Side-chain changes in a minibinder against an ANR family transcriptional regulator

The target is an ANR family transcriptional regulator from Bacteroidota.

Target sequence: MTLTEFNATLKNDKPAAGLHPVAEALWYDAKGNWEQAHNIAQSREGTRDYDRLHAYLHRREGDEWNAGYWYRRAGAAVFAGSLEEEWSELIRTFLAK

Starting binder sequence: SNLTPEQQALYDREHAKGMASINAIEEYQYSELFKRVAAREARGEPPGPGETLEELAAPVARLRARDEARLERRIAQRVAELD

Modelled complex:
Amino acid sequence: MTLTEFNATLKNDKPAAGLHPVAEALWYDAKGNWEQAHNIAQSREGTRDYDRLHAYLHRREGDEWNAGYWYRRAGAAVFAGSLEEEWSELIRTFLAK
Amino acid sequence: SNLTPEQQALYDREHAKGMASINAIEEYQYSELFKRVAAREARGEPPGPGETLEELAAPVARLRARDEARLERRIAQRVAELD
Repeated sequence: MTLTEFNATLKNDKPAAGLHPVAEALWYDAKGNWEQAHNIAQSREGTRDYDRLHAYLHRREGDEWNAGYWYRRAGAAVFAGSLEEEWSELIRTFLAK
Repeated sequence: SNLTPEQQALYDREHAKGMASINAIEEYQYSELFKRVAAREARGEPPGPGETLEELAAPVARLRARDEARLERRIAQRVAELD
């Protein structure tokens, strides 16, 4: 699925079938369902990809302390760009999987 | 209780895991806060307005309470899915 196709699904009430779970979480976040995205991140704590998603979600809500914890656990630096740039980088990564 | 044995086991397991994470995050938050205060003191700088250790630490308790509430909602949702 291309990013253009993924963005087109944002008008729908459900995410596309067969998405990587991190891409599914990013879909929920873009739809305004932060809590569902956060539940997905928590489903596999200690997994690099899920901890990286978890860090983004806390940064998105403005929780600097939790975000810092999850970036560290994911082995990543705090993302220097905008929230939109971070979302875009993550979705491109997980749509390619 | 009103939970089935399967529901109670799910609650206990998820609550223990969630509380362990909440405790680890809180320890990290205090550690980072203390590092910031120690660095300021090493420079010989007094705290500015709202920057005493107590004032900087106050949000940690609020964040913990919020995180506990989120954990309870998540577990309640998962318990309901067993129904």

All structures and binding outcomes here are computed rather than measured, and reflect how a model rates the interface.

The first candidate carries p.Arg73Asn in the binder's second helix, where Arg73 forms a salt bridge with target Glu35. Predicted binding is much weaker, and the model cannot place the binder with confidence. Asparagine is short and neutral, so losing the charge pair is a likely cause. The starting design remains the running best.

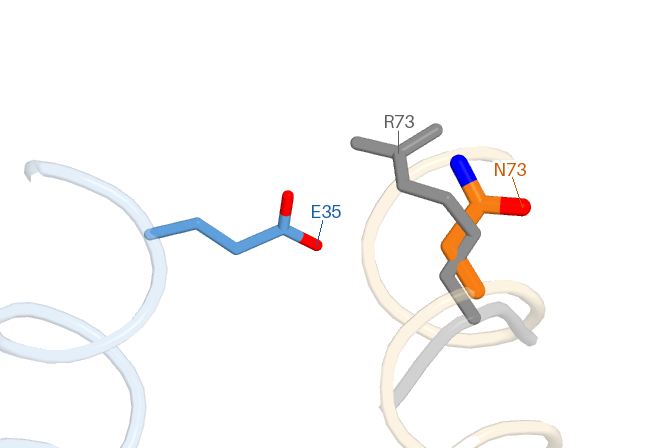
Close-up of p.Arg73Asn, with the old side chain in gray, the new one in orange and target Glu35 in blue. Each close-up shows one of several predicted models, with close polar atoms joined by dashes; some don't hold up in repeat predictions, and the text doesn't count them.

One position along, p.Arg74Tyr replaces an arginine that lies against target Asn39 and Gln42 and hydrogen-bonds to the latter. Predicted affinity falls sharply, and the mutation is dropped. No reliable complex emerges, but a rigid ring may fit this polar patch less easily than a flexible chain.

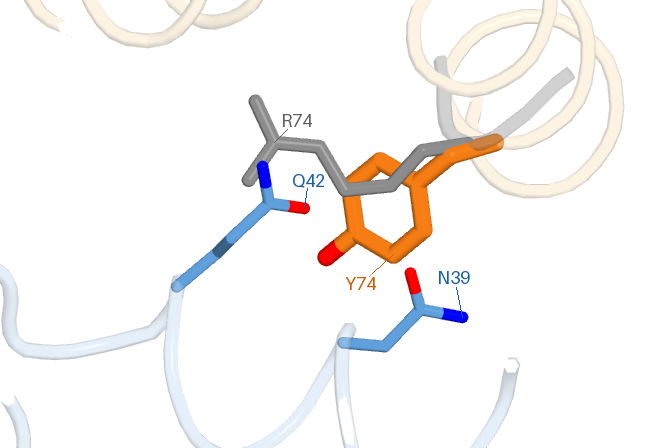
The p.Arg74Tyr variant laid onto the earlier pose, with target Asn39 and Gln42.

In the binder's first helix, p.Ile25Gln changes a residue that rests against target Tyr69 and Trp70. The mutation is expected to help greatly, and this candidate becomes the running best. Gln25 keeps both aromatic contacts and adds hydrogen bonds to target Asn66 and Trp70. Its amide probably satisfies polar groups that isoleucine's hydrocarbon cannot, a reminder that an aromatic surface can also offer hydrogen bonds.

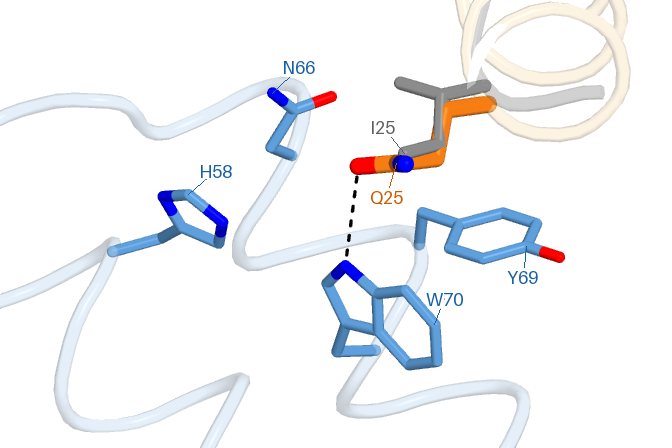
Binder p.Ile25Gln among target His58, Asn66, Tyr69 and Trp70.

With Gln25 in place, p.Pro59Phe alters a second-helix proline that only grazes target Trp65. Predicted affinity rises, and Phe59 joins the running best. The new ring packs against Trp65, plausibly burying more of the indole, and removing a proline may also steady the helix. Nearby, binder Leu33 meets Trp65 as binder Gln29 leaves it, binder Arg36 gains a salt bridge to target Glu64, and binder Leu63 eases away from target Asp63.

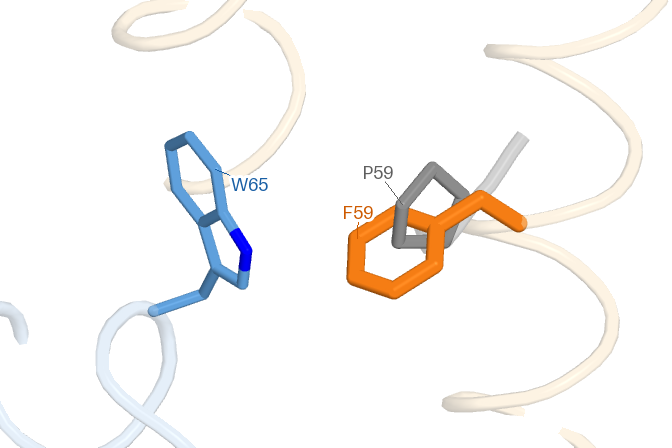
Binder p.Pro59Phe beside target Trp65.

The mutation p.Arg66Ala acts on a second-helix arginine that makes salt bridges to target Glu61 and Asp63. It is predicted to be very harmful and is not kept. The binder's placement becomes uncertain, probably because a methyl group offers these acids neither charge nor reach.

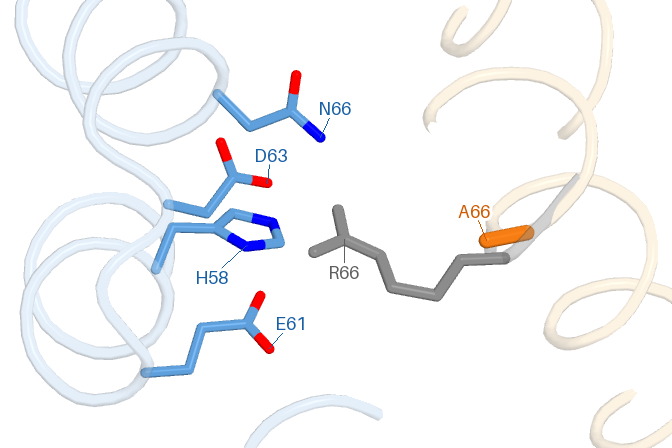
The p.Arg66Ala variant on the earlier pose, with target Glu61 and Asp63.

At the same position, p.Arg66Lys gives target Glu61 and Asp63 a different basic partner. Predicted binding is weaker, so Arg66 stays. Lysine preserves both salt bridges, but binder Gln25 loses its hydrogen bond and packing with target Asn66. Charge seems to be only part of the requirement, and arginine's broad, flat guanidinium may hold the local geometry better than lysine's single amine.

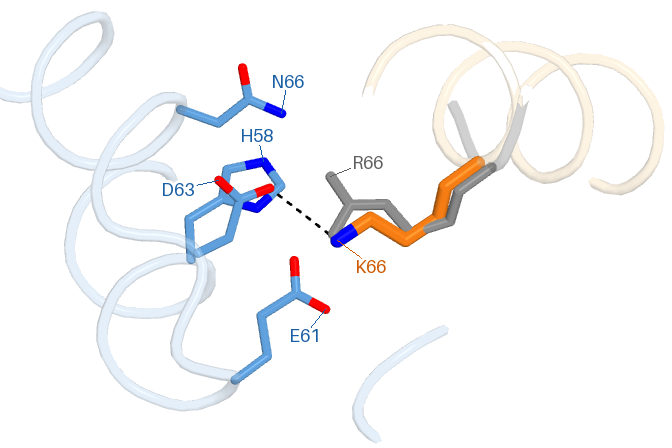
Binder p.Arg66Lys with target Glu61, Asp63 and Asn66.

Next comes p.Arg74Gln. In the running best, binder Arg74 hydrogen-bonds to the backbone of target Asn39 and leans on target Gln42. The change is expected to hurt and is set aside. Gln74 hydrogen-bonds to the target's His38 and Glu35 backbone and touches Asn39, while binder Ser21 picks up target Trp70. However, the Gln42 contact goes, as does the hydrogen bond from binder Gln25 to target Asn66, and the gains apparently do not repay those losses.

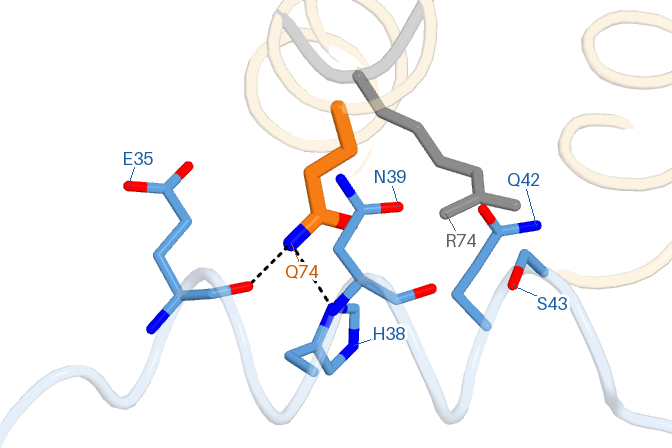
Binder p.Arg74Gln with target Glu35, His38, Asn39 and Gln42.

On the first helix, p.Tyr28His swaps the ring that lies over target Gly68 and Tyr69. Predicted affinity falls steeply, leaving the running best unchanged. The model finds no dependable binding arrangement. A glycine leaves room on a helix surface for a broad ring, and the smaller, more polar histidine may cover that space poorly.

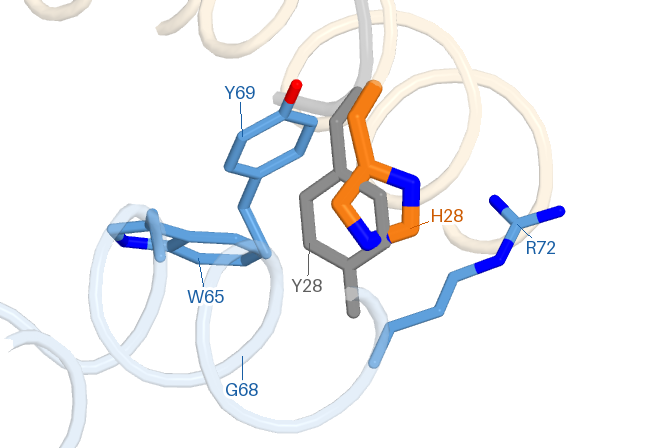
The p.Tyr28His variant overlaid on the earlier pose, with target Trp65, Gly68, Tyr69 and Arg72.

With p.Arg74Thr, the binder again exchanges the arginine that meets target Gln42 and the Asn39 backbone. This is predicted to be harmful, and Arg74 is retained. Thr74 touches and hydrogen-bonds to Asn39 but does not engage Gln42. Taken with glutamine and tyrosine, this suggests that the site prefers a side chain that is long and flexible as well as polar.

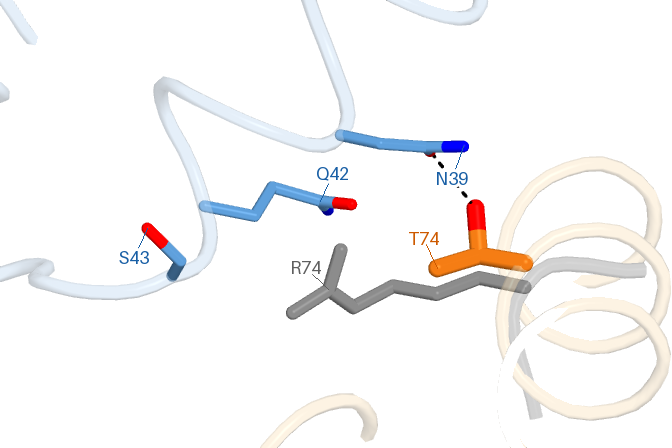
Binder p.Arg74Thr near target Asn39, Gln42 and Ser43.

The next candidate carries p.Arg70Met in the second helix, where Arg70 both rests on target Trp34 and forms a salt bridge with target Glu61. Predicted binding is far weaker than for the running best, and no trustworthy pose results. Methionine could imitate arginine's nonpolar stem, so the missing charged tip is the likelier problem.

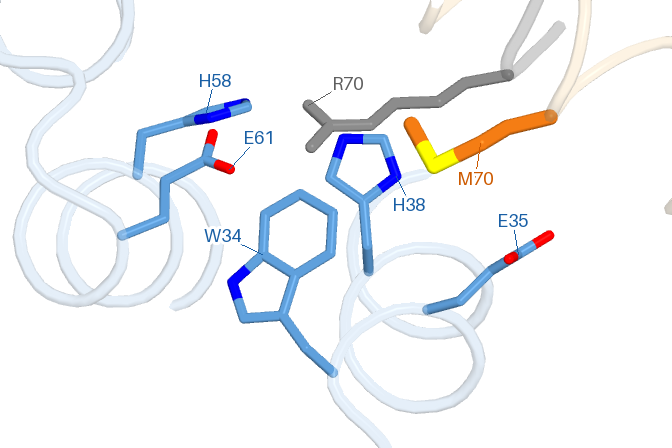
Binder p.Arg70Met with target Trp34, Glu61 and their neighbors.

Another substitution there, p.Arg70Tyr, puts an aromatic ring in place of the arginine that contacts target Trp34 and Glu61. It is expected to hurt badly, so Arg70 stays. The bound arrangement is again uncertain. Tyrosine might in principle stack with tryptophan, but like methionine it cannot form a salt bridge, which may explain both results.

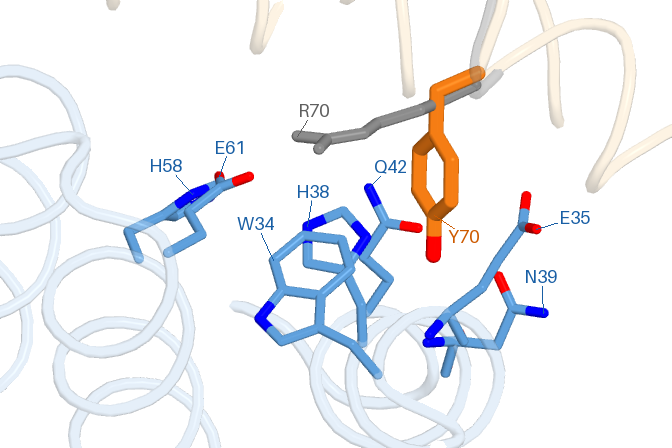
The p.Arg70Tyr variant placed on the earlier pose, with target Trp34, His38 and Glu61.

The mutation p.Arg66Tyr makes the same exchange at the binder arginine paired with target Glu61 and Asp63. A large fall in predicted affinity rules it out, and the model settles on no convincing complex. Both small and bulky neutral residues fare worse here than lysine, pointing to positive charge as the main need.

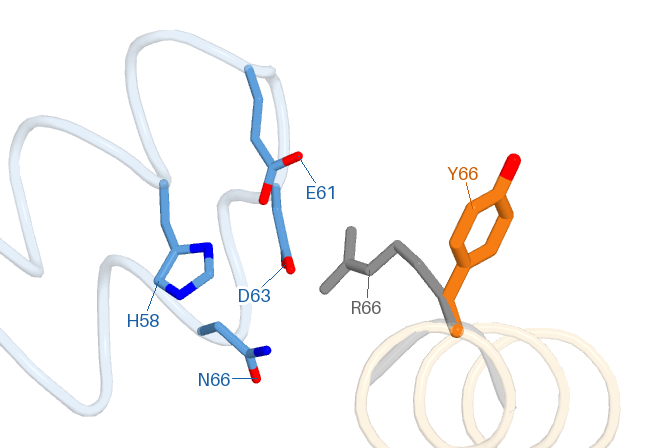
The p.Arg66Tyr variant superimposed on the earlier pose, with target Glu61 and Asp63.

Earlier in the second helix, p.Leu56Phe changes a residue with no consistent target contact. Predicted binding is stronger, and Phe56 enters the running best alongside Gln25 and Phe59. Its ring reaches target Trp65, probably extending the nonpolar cover around that side chain. Binder Gln29 regains contact with Trp65 while binder Leu63 loses it, and binder Lys35 comes close to the like-charged target Arg72.

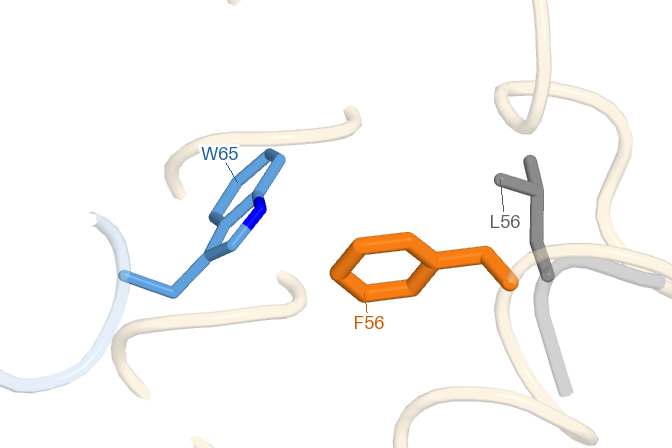
Binder p.Leu56Phe next to target Trp65.

On this background, p.Arg73Tyr replaces the binder's salt-bridge partner for target Glu35. Predicted affinity falls, and the mutation is discarded. Tyr73 only brushes Glu35, and binder Asp67 now sits near another acid, target Asp63. As with asparagine, the lost charge pair is the likely cost. The penalty is smaller this time, but the backgrounds differ, so the two replacements cannot be compared directly.

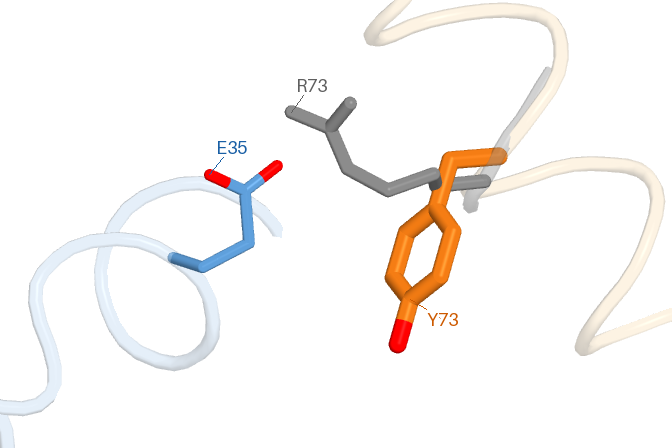
Binder p.Arg73Tyr beside target Glu35.

The candidate with p.Leu63Pro alters a second-helix leucine that makes only glancing contact with target Asp63. The mutation is predicted to be harmful and is not carried forward. Pro63 makes the same faint contact, so direct interactions do not explain the result. Binder Asp67 approaches target Asp63 while binder Lys35 leaves target Arg72, trading one like-charge pair for another. Proline, which lacks a backbone amide hydrogen, may disturb the helix.

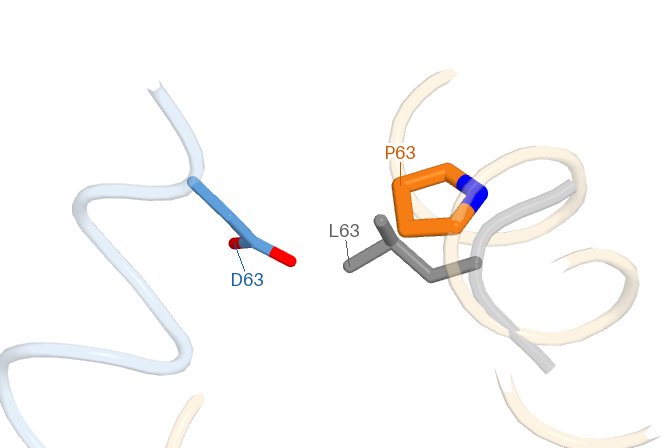
Binder p.Leu63Pro near target Asp63.

The mutation p.Arg66Ala now recurs with Phe56 present, removing the side chain that bridges target Glu61 and Asp63. Once more predicted binding is much weaker, with no reliable placement, and Arg66 is kept. Extra packing around target Trp65 apparently cannot stand in for these salt bridges.

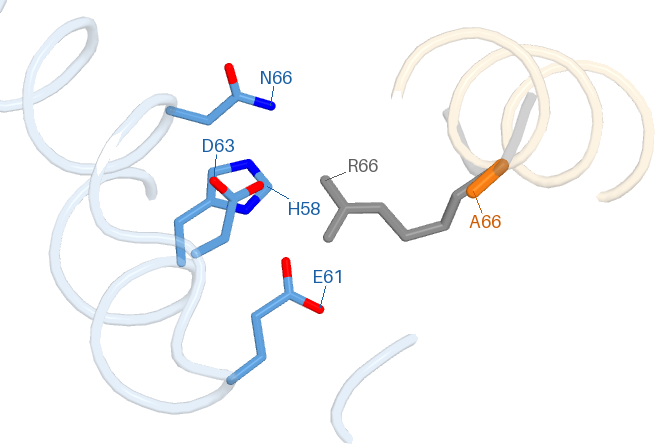
The p.Arg66Ala variant laid onto the earlier pose, with target His58, Glu61, Asp63 and Asn66.

In p.Phe56Tyr, a hydroxyl is added to the binder ring that lies against target Trp65. This is expected to hurt severely, so the running best keeps Phe56. Tyr56 scarcely reaches Trp65, binder Glu32 and Arg36 both lose their packing against it, and binder Asp67 nears target Asp63. The hydroxyl may be hard to accommodate, displacing the ring and loosening the surrounding cluster.

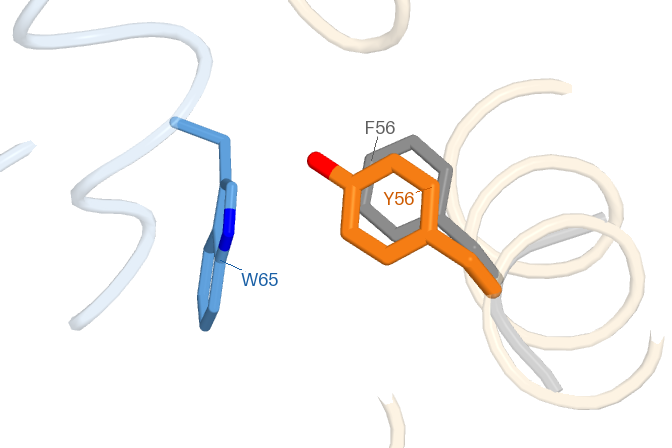
Binder p.Phe56Tyr with target Trp65.

The best design overall is p.Ile25Gln/p.Leu56Phe/p.Pro59Phe, with a confidently modelled interface and far stronger predicted binding than the start.

Final binder sequence: SNLTPEQQALYDREHAKGMASINAQEEYQYSELFKRVAAREARGEPPGPGETLEEFAAFVARLRARDEARLERRIAQRVAELD

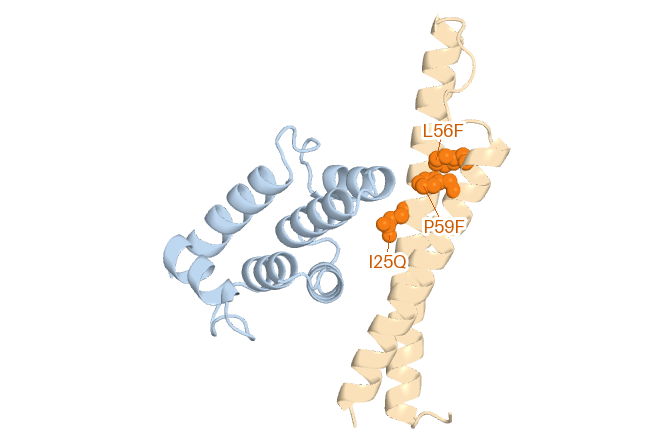
The whole final complex, with the target in pale blue, the binder in pale orange and the side chains from p.Ile25Gln/p.Leu56Phe/p.Pro59Phe as orange spheres.

Against this target, the predictions favor a binder that combines aromatic packing with a row of arginines. On the second helix, binder Arg66 pairs with target Glu61 and Asp63, Arg70 with target Glu61 and Trp34, and Arg73 with target Glu35, while Arg74 spans target Asn39 and Gln42. Every replacement tried at these positions lowers predicted affinity, even lysine at 66.

Around target Trp65, the predictions favor phenylalanine at binder positions 56 and 59. On the first helix they favor tyrosine at 28, covering target Gly68 and Tyr69, and glutamine at 25, which packs against the target's Tyr69 and Trp70 while hydrogen-bonding to its Asn66 and Trp70. They argue against neutralizing or shortening those four arginines, putting histidine at 28, introducing proline at 63, or adding a hydroxyl to the ring at 56.